Student: The target is a YabP family protein from Caldicellulosiruptor: MDERKNLKSKIHSVLIENREKITINGVDDVESFDENNIILVINDELLVIKGFDLRINKINTETGEVFIEGQIYSLEYGESPKKGLLSRLFK

The starting binder is a nanobody: ELQLVESGGGLVQAGGSLTVSCAASGDVESIWVQGWSRQAPGKERELVAEIGVFGGTSYADTVKGRFTISRDNAKNTLYLQMNSLKPEDTAMYYCAAGLWEDSSSSPPHWGQGTQVTVSG

Here is the predicted structure of the unmutated complex.
């Protein structure tokens, strides 16, 4: 019950420096990542970050922060998260 | 060097409960996702639960509502609480962790497993 209410109250922010560094707060989950795409879950929506030579430089779980470096092309919100499939560990 | 060590398996009666644990050591700061899989004799390994570094959880339909994955970050320990156990839950249970260093599609690290046996 309380978990659903907390999703609506999270503060989310993005700081983009020189299109080379992104600091993102309020991240709920990391769905996938590679050098061209990083997909995060924020407030029950996906944030898709596209670029070149992308890497997650640091994660701070206490503050909900993700630090990304690379060449940043776009950030796009609005896609729904995948259905509750177990997809991140199984190969 | 990430090391995963499972414990807490054993024999339990149908309808009972059991918690298995996975202690992580080494490169624990590189973990972006953790989870549990299981493999019954003669069957393929299946993923039963996963938890992301920020706490998001997912479950296989076969265990949803009965199993709960959780993590104690201070102890670097992952848990699977298994309730309402059935004989078909009998399997070797493996801890897994994915590392963020390369890509999300890289193979995970697996532990050695802990046996859970549910008698009818």
């Amino acid at each position: 019950m309380d978990e659903r209410k907390n999703l609506k109250s999270k503060i989310h922010s993005v700081l983009i420096e020189n299109r080379e560094k992104i600091t993102i707060n309020g991240v709920d989950d990391v769905e996938s990542f590679d050098e061209n795409n990083i997909i995060l879950v924020i407030n029950d929506e996906l944030l898709v970050i596209k670029g070149f030579d992308l890497r997650i430089n640091k994660i701070n779980t206490e503050t909900g922060e993700v630090f990304i470096e690379g060449q940043i092309y776009s950030l796009e919100y609005g896609e729904s998260p995948k259905k509750g499939l177990l997809s991140r560990l199984f190969k | 060097e990430l090391q995963l060590v499972e414990s807490g398996g054993g024999l339990v009666q149908a309808g009972g409960s059991l918690t298995v644990s996975c202690a992580a050591s080494g490169d624990v700061e590189s973990i972006w996702v953790q989870g549990w899989s299981r493999q019954a004799p003669g069957k393929e390994r299946e993923l039963v639960a996963e938890i992301g570094v920020f706490g998001g959880t997912s479950y296989a339909d076969t265990v949803k509502g009965r199993f709960t994955i959780s993590r104690d970050n201070a102890k670097n320990t992952l848990y699977l609480q298994m309730n309402s156990l059935k004989p078909e839950d009998t399997a070797m249970y493996y801890c897994a962790a994915g590392l963020w260093e390369d890509s999300s599609s890289s193979p995970p690290h697996w532990g050695q497993g802990t046996q859970v046996t549910v008698s009818g």

Where do they meet?

Tutor: The site spans the target's strands around Asp28–Asp34 and Ile56–Val66, plus its Gly84–Lys91 loop. Numbering is sequential along each chain. Each effect rests on a model's rating of a predicted interface, so structures and outcomes are computed, not measured.

Student: What does S104E do in CDR3?

Tutor: Predicted affinity decreases relative to the parent, meaning the best design so far. Ser104 pairs backbone to backbone with target Phe33. Glutamate loses that hydrogen bond and sits near target Asp34, where like charges probably repel. Binder Ser103 also loses Asp34.

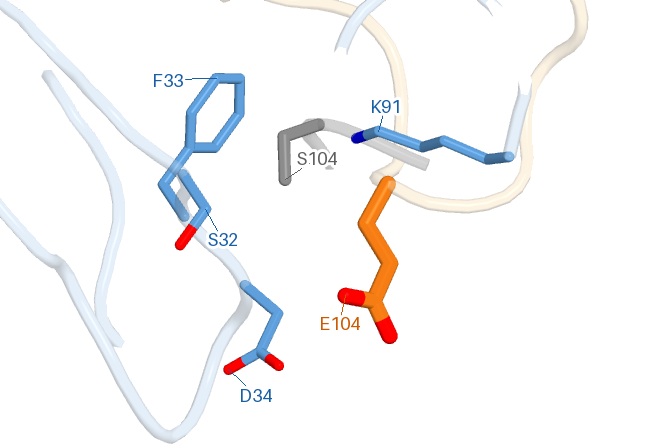
S104E, with the old side chain gray, the new one orange, and target Ser32, Phe33, Asp34 and Lys91 blue. The close-ups each come from a single predicted structure, whose polar contacts are dashed; the description keeps to bonds found in a majority of the models.

Student: And F54Q, in CDR2?

Tutor: It is far less likely to bind, by the model. Phe54 lies against a target patch that includes Val27, Val30, Ile59 and Val66. Polar glutamine presumably suits these hydrophobic residues poorly, but the variant cannot be placed reliably, so its contacts are unknown.

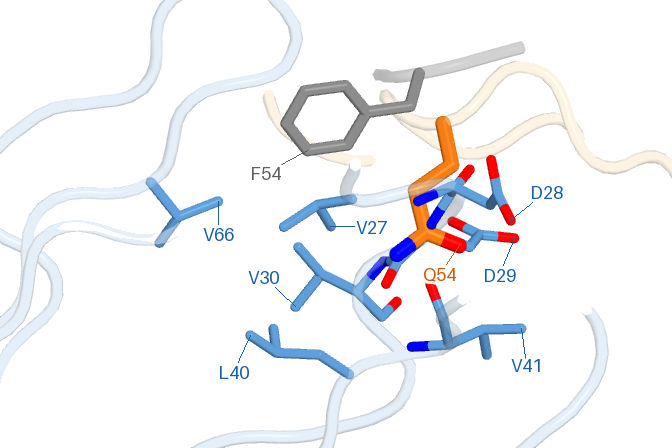
F54Q laid onto the parent's pose, with target Val27, Asp28, Val30 and Val66.

Student: What about W32Y, in CDR1?

Tutor: It scores about level with the parent. Tyrosine keeps tryptophan's contacts with target Val30 and Phe33 but loses Glu31 and Arg88. A smaller aromatic ring appears sufficient.

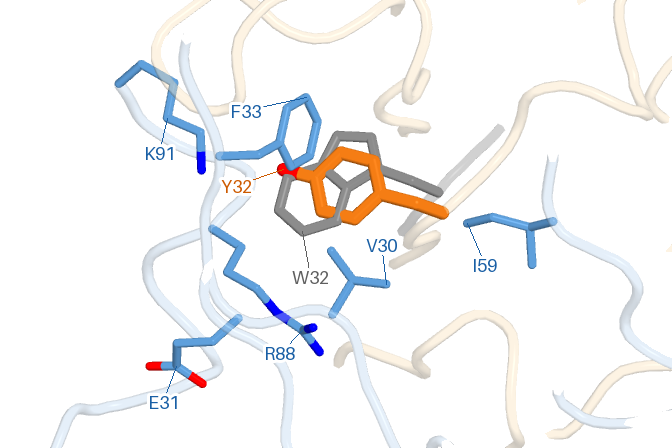
W32Y with target Val30, Glu31, Phe33 and Arg88.

Student: How does I51F fare in CDR2?

Tutor: Predicted affinity is essentially unchanged. Ile51 only grazes target Arg88, and phenylalanine finds no consistent partner. Binder Glu50 gains a hydrogen bond to the backbone of target Leu89, without evident benefit.

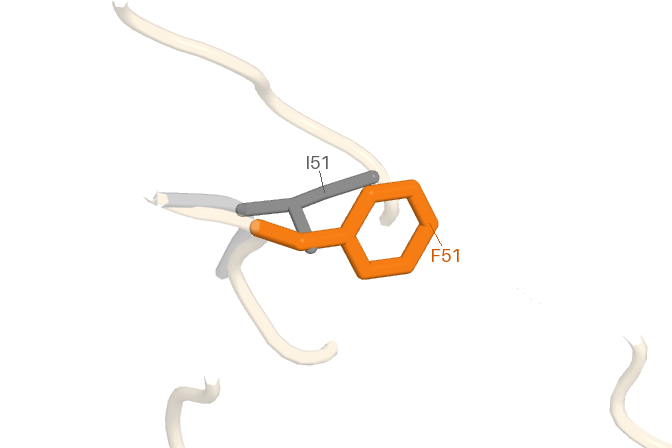
I51F, with no target residue close enough to draw.

Student: What happens with S104G?

Tutor: The design roughly ties with the parent. The pairing with target Phe33 disappears, but glycine's backbone bonds to target Lys91, and binder Gly56 bonds to target Arg88. These new hydrogen bonds may offset the loss.

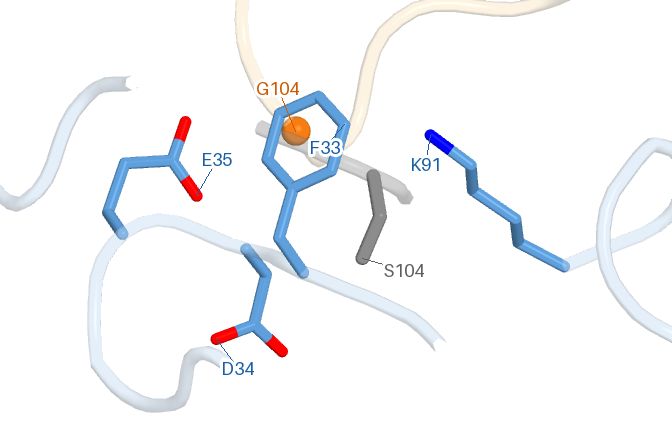
S104G, with the parent laid onto the new pose beside target Phe33, Asp34, Glu35 and Lys91.

Student: And F54N?

Tutor: Predicted affinity decreases sharply, and the model settles on no dependable arrangement. As with glutamine, a polar amide probably cannot replace the broad ring lying against the target's valines and Ile59.

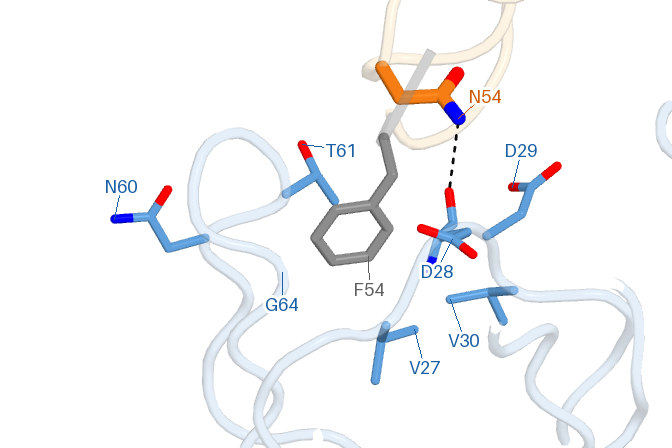
F54N with target Val27, Asp28, Val30, Thr61 and Gly64.

Student: What does V33Q do in CDR1?

Tutor: By the model, it is about as likely to bind. Val33 touches target Arg88 and Leu89, while glutamine keeps only Leu89. Binder Leu47 loses its own Leu89 contact, yet the interface seems to tolerate this.

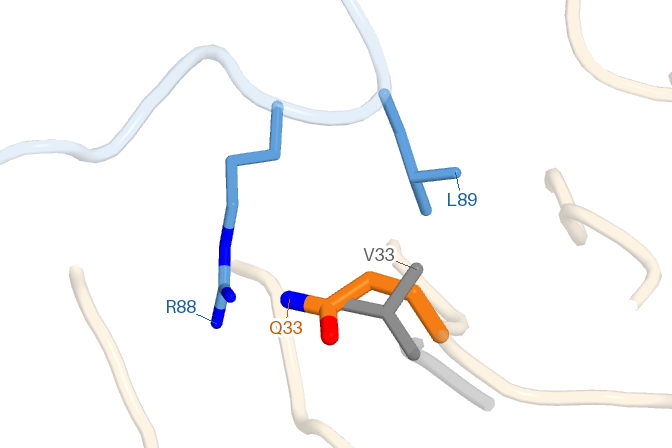
V33Q with target Arg88 and Leu89.

Student: And A96F, at the start of CDR3?

Tutor: There is no clear change in predicted affinity. Either side chain meets target Leu89. Binder Pro108 gains target Phe90 while binder Val33 and Leu47 lose contacts with the same loop, so the bulk may just trade one contact for another.

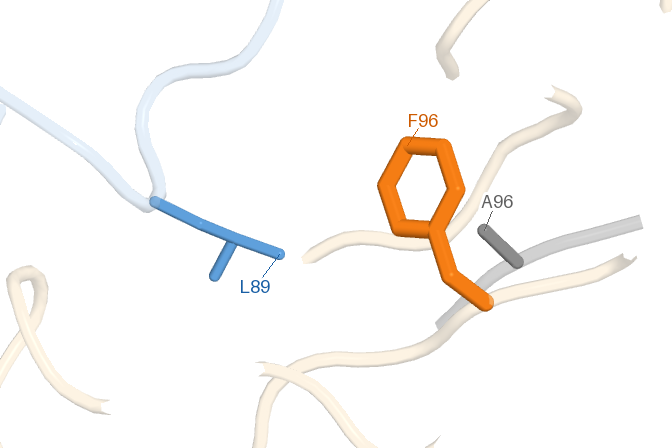
A96F with target Leu89.

Student: What about S58T, in CDR2?

Tutor: It scores much like the parent. Serine rests against target Leu86, whereas threonine only brushes target Gly84, suggesting that serine's contact contributes little.

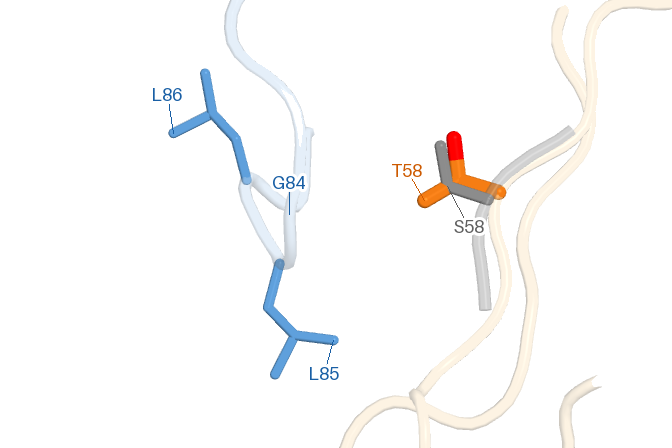
S58T with target Gly84, Leu85 and Leu86.

Student: How does G56A fare in the same loop?

Tutor: Predicted affinity increases, and this design becomes the parent. Gly56 hardly reaches target Asp29 and Arg88, while alanine settles against Asp29. Its methyl group may fill a small gap, although binder Phe54 gives up target Asp29 and Val30.

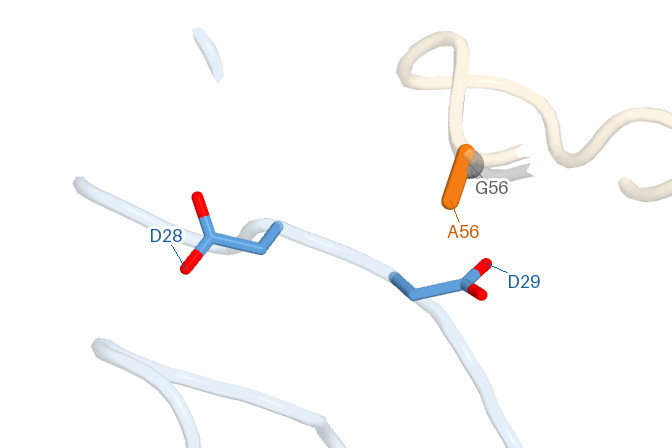
G56A with target Asp28 and Asp29.

Student: What does S104N do on that parent?

Tutor: It scores below it. Asparagine touches target Phe33 and Asp34 but loses serine's backbone pairing, and binder Ser103 loses Asp34. Both larger replacements thus break the pairing, apparently without the compensation that glycine finds.

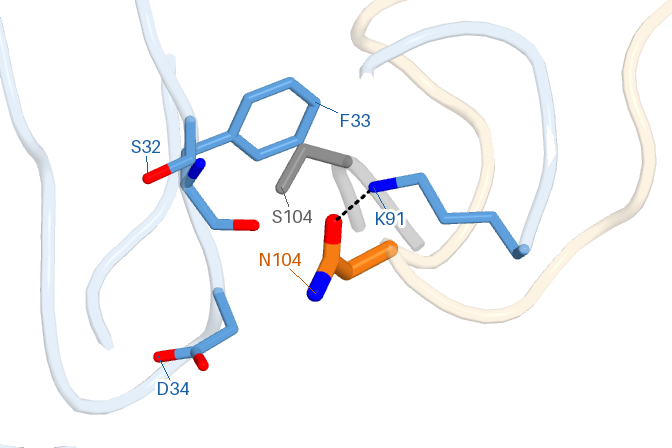
S104N with target Ser32, Phe33, Asp34 and Lys91.

Student: And D102G, in CDR3?

Tutor: The design is more likely to bind, by the model, so the mutation is kept alongside G56A. Both residues merely skim target Phe33, and although binder Phe54 regains target Asp29, the contacts don't really explain the result. Added flexibility, or less negative charge near an acidic strand, might help.

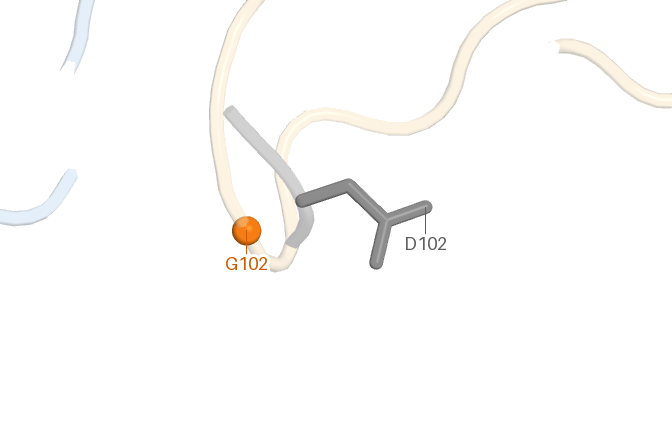
D102G, with no target residue near enough to show.

Student: What about G52E, in CDR2?

Tutor: It scores far below the parent. Gly52 sits just within reach of target Asp29 and Arg88. Glutamate gains a hydrogen bond to the backbone of target Val30, but presses its charge against Asp29, which binder Ala56 no longer touches. Repulsion and crowding probably outweigh the new bond.

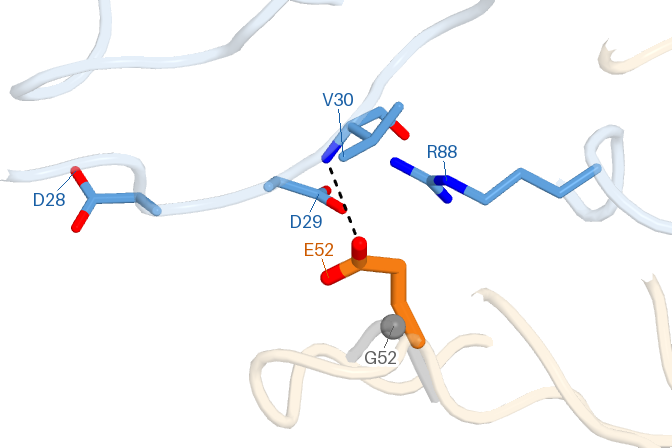
G52E with target Asp28, Asp29, Val30 and Arg88.

Student: What happens with W100I, in CDR3?

Tutor: It scores above the parent and is carried forward. Tryptophan contacts target Phe33, Ile56 and Ile59, and isoleucine exchanges Phe33 for Lys58. A compact, branched side chain may fit that strand better. Binder Glu50 also gains a hydrogen bond to the backbone of target Ser87.

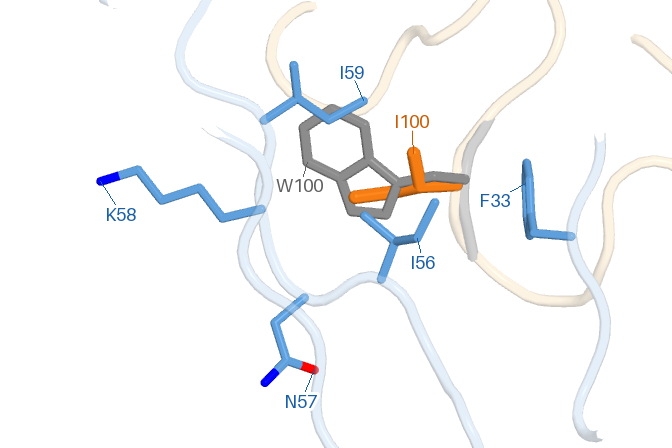
W100I with target Phe33, Ile56, Lys58 and Ile59.

Student: And S58K?

Tutor: Predicted affinity holds about steady. In this parent, Ser58 touches target Gly84. Lysine instead forms a salt bridge with target Glu31 but also approaches target Arg88, so attraction and repulsion may cancel.

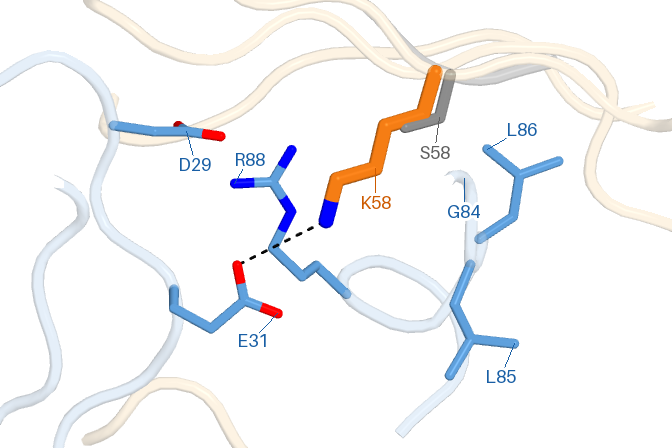
S58K with target Glu31, Gly84, Leu86 and Arg88.

Student: What does Y59L do next door?

Tutor: The model finds it about equally likely to bind. Tyrosine has only glancing contact with target Gly84 and Leu86, and leucine with Leu86 alone, so the position looks peripheral. Binder Ile100 picks up target Asn57 to no clear effect.

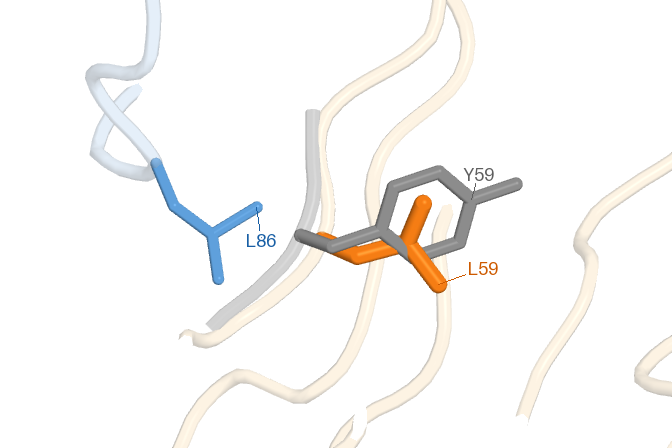
Y59L with target Leu86.

Student: How does F54E fare?

Tutor: There is a large decrease in predicted affinity. Glutamate keeps target Asp28 and Gly64, bonding to the latter's backbone, but loses Val27, Ile59 and Val66. All three polar replacements therefore point to a need for hydrophobic contact here.

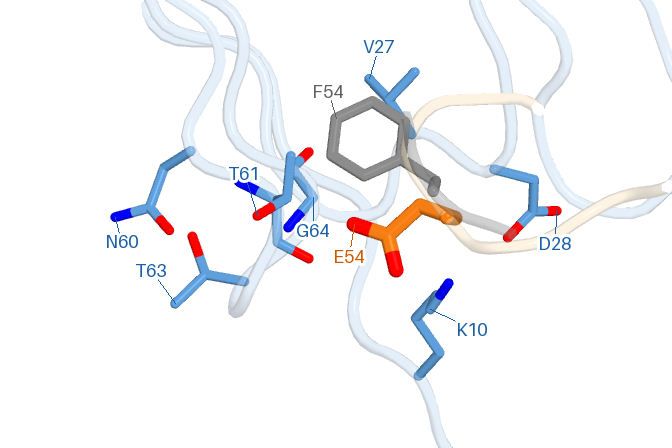
F54E with target Val27, Asp28, Thr61 and Gly64.

Student: Which design ranks highest overall?

Tutor: G56A/W100I/D102G, which scores far above the start and has a confidently predicted interface. Its sequence is: ELQLVESGGGLVQAGGSLTVSCAASGDVESIWVQGWSRQAPGKERELVAEIGVFGATSYADTVKGRFTISRDNAKNTLYLQMNSLKPEDTAMYYCAAGLIEGSSSSPPHWGQGTQVTVSG

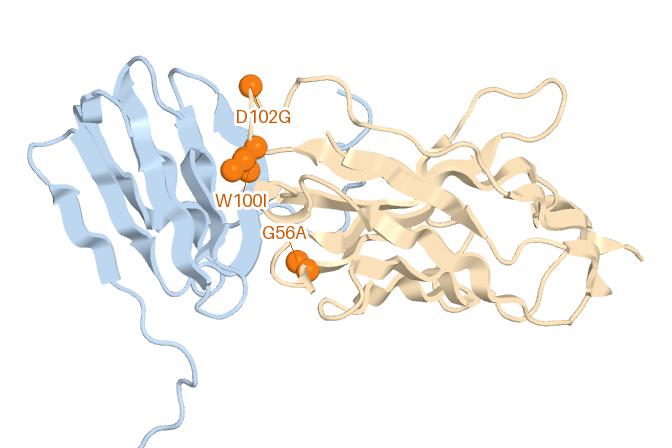
The whole final complex, with the target pale blue, the binder pale orange and side chains that differ from the start as orange spheres.

Student: So what does this target want from a binder?

Tutor: Above all, the predictions favor keeping the hydrophobic ring of binder Phe54 against target Val27, Ile59 and Val66. They prefer isoleucine to tryptophan at binder position 100, along target Ile56–Ile59, as well as alanine at 56 against target Asp29 and glycine at 102. Binder position 104 does best small, with serine pairing to the backbone of target Phe33, while either tryptophan or tyrosine serves at 32.

The target's terminal loop is modelled against binder Leu47, which meets Leu86, Leu89 and Phe90, and binder Glu50, which forms a salt bridge with Arg88 and bonds to the loop's backbone. No mutation tests those two binder residues directly.

The predictions disfavor polar side chains at binder position 54, glutamate at 52 beside target Asp29, and glutamate or asparagine at 104.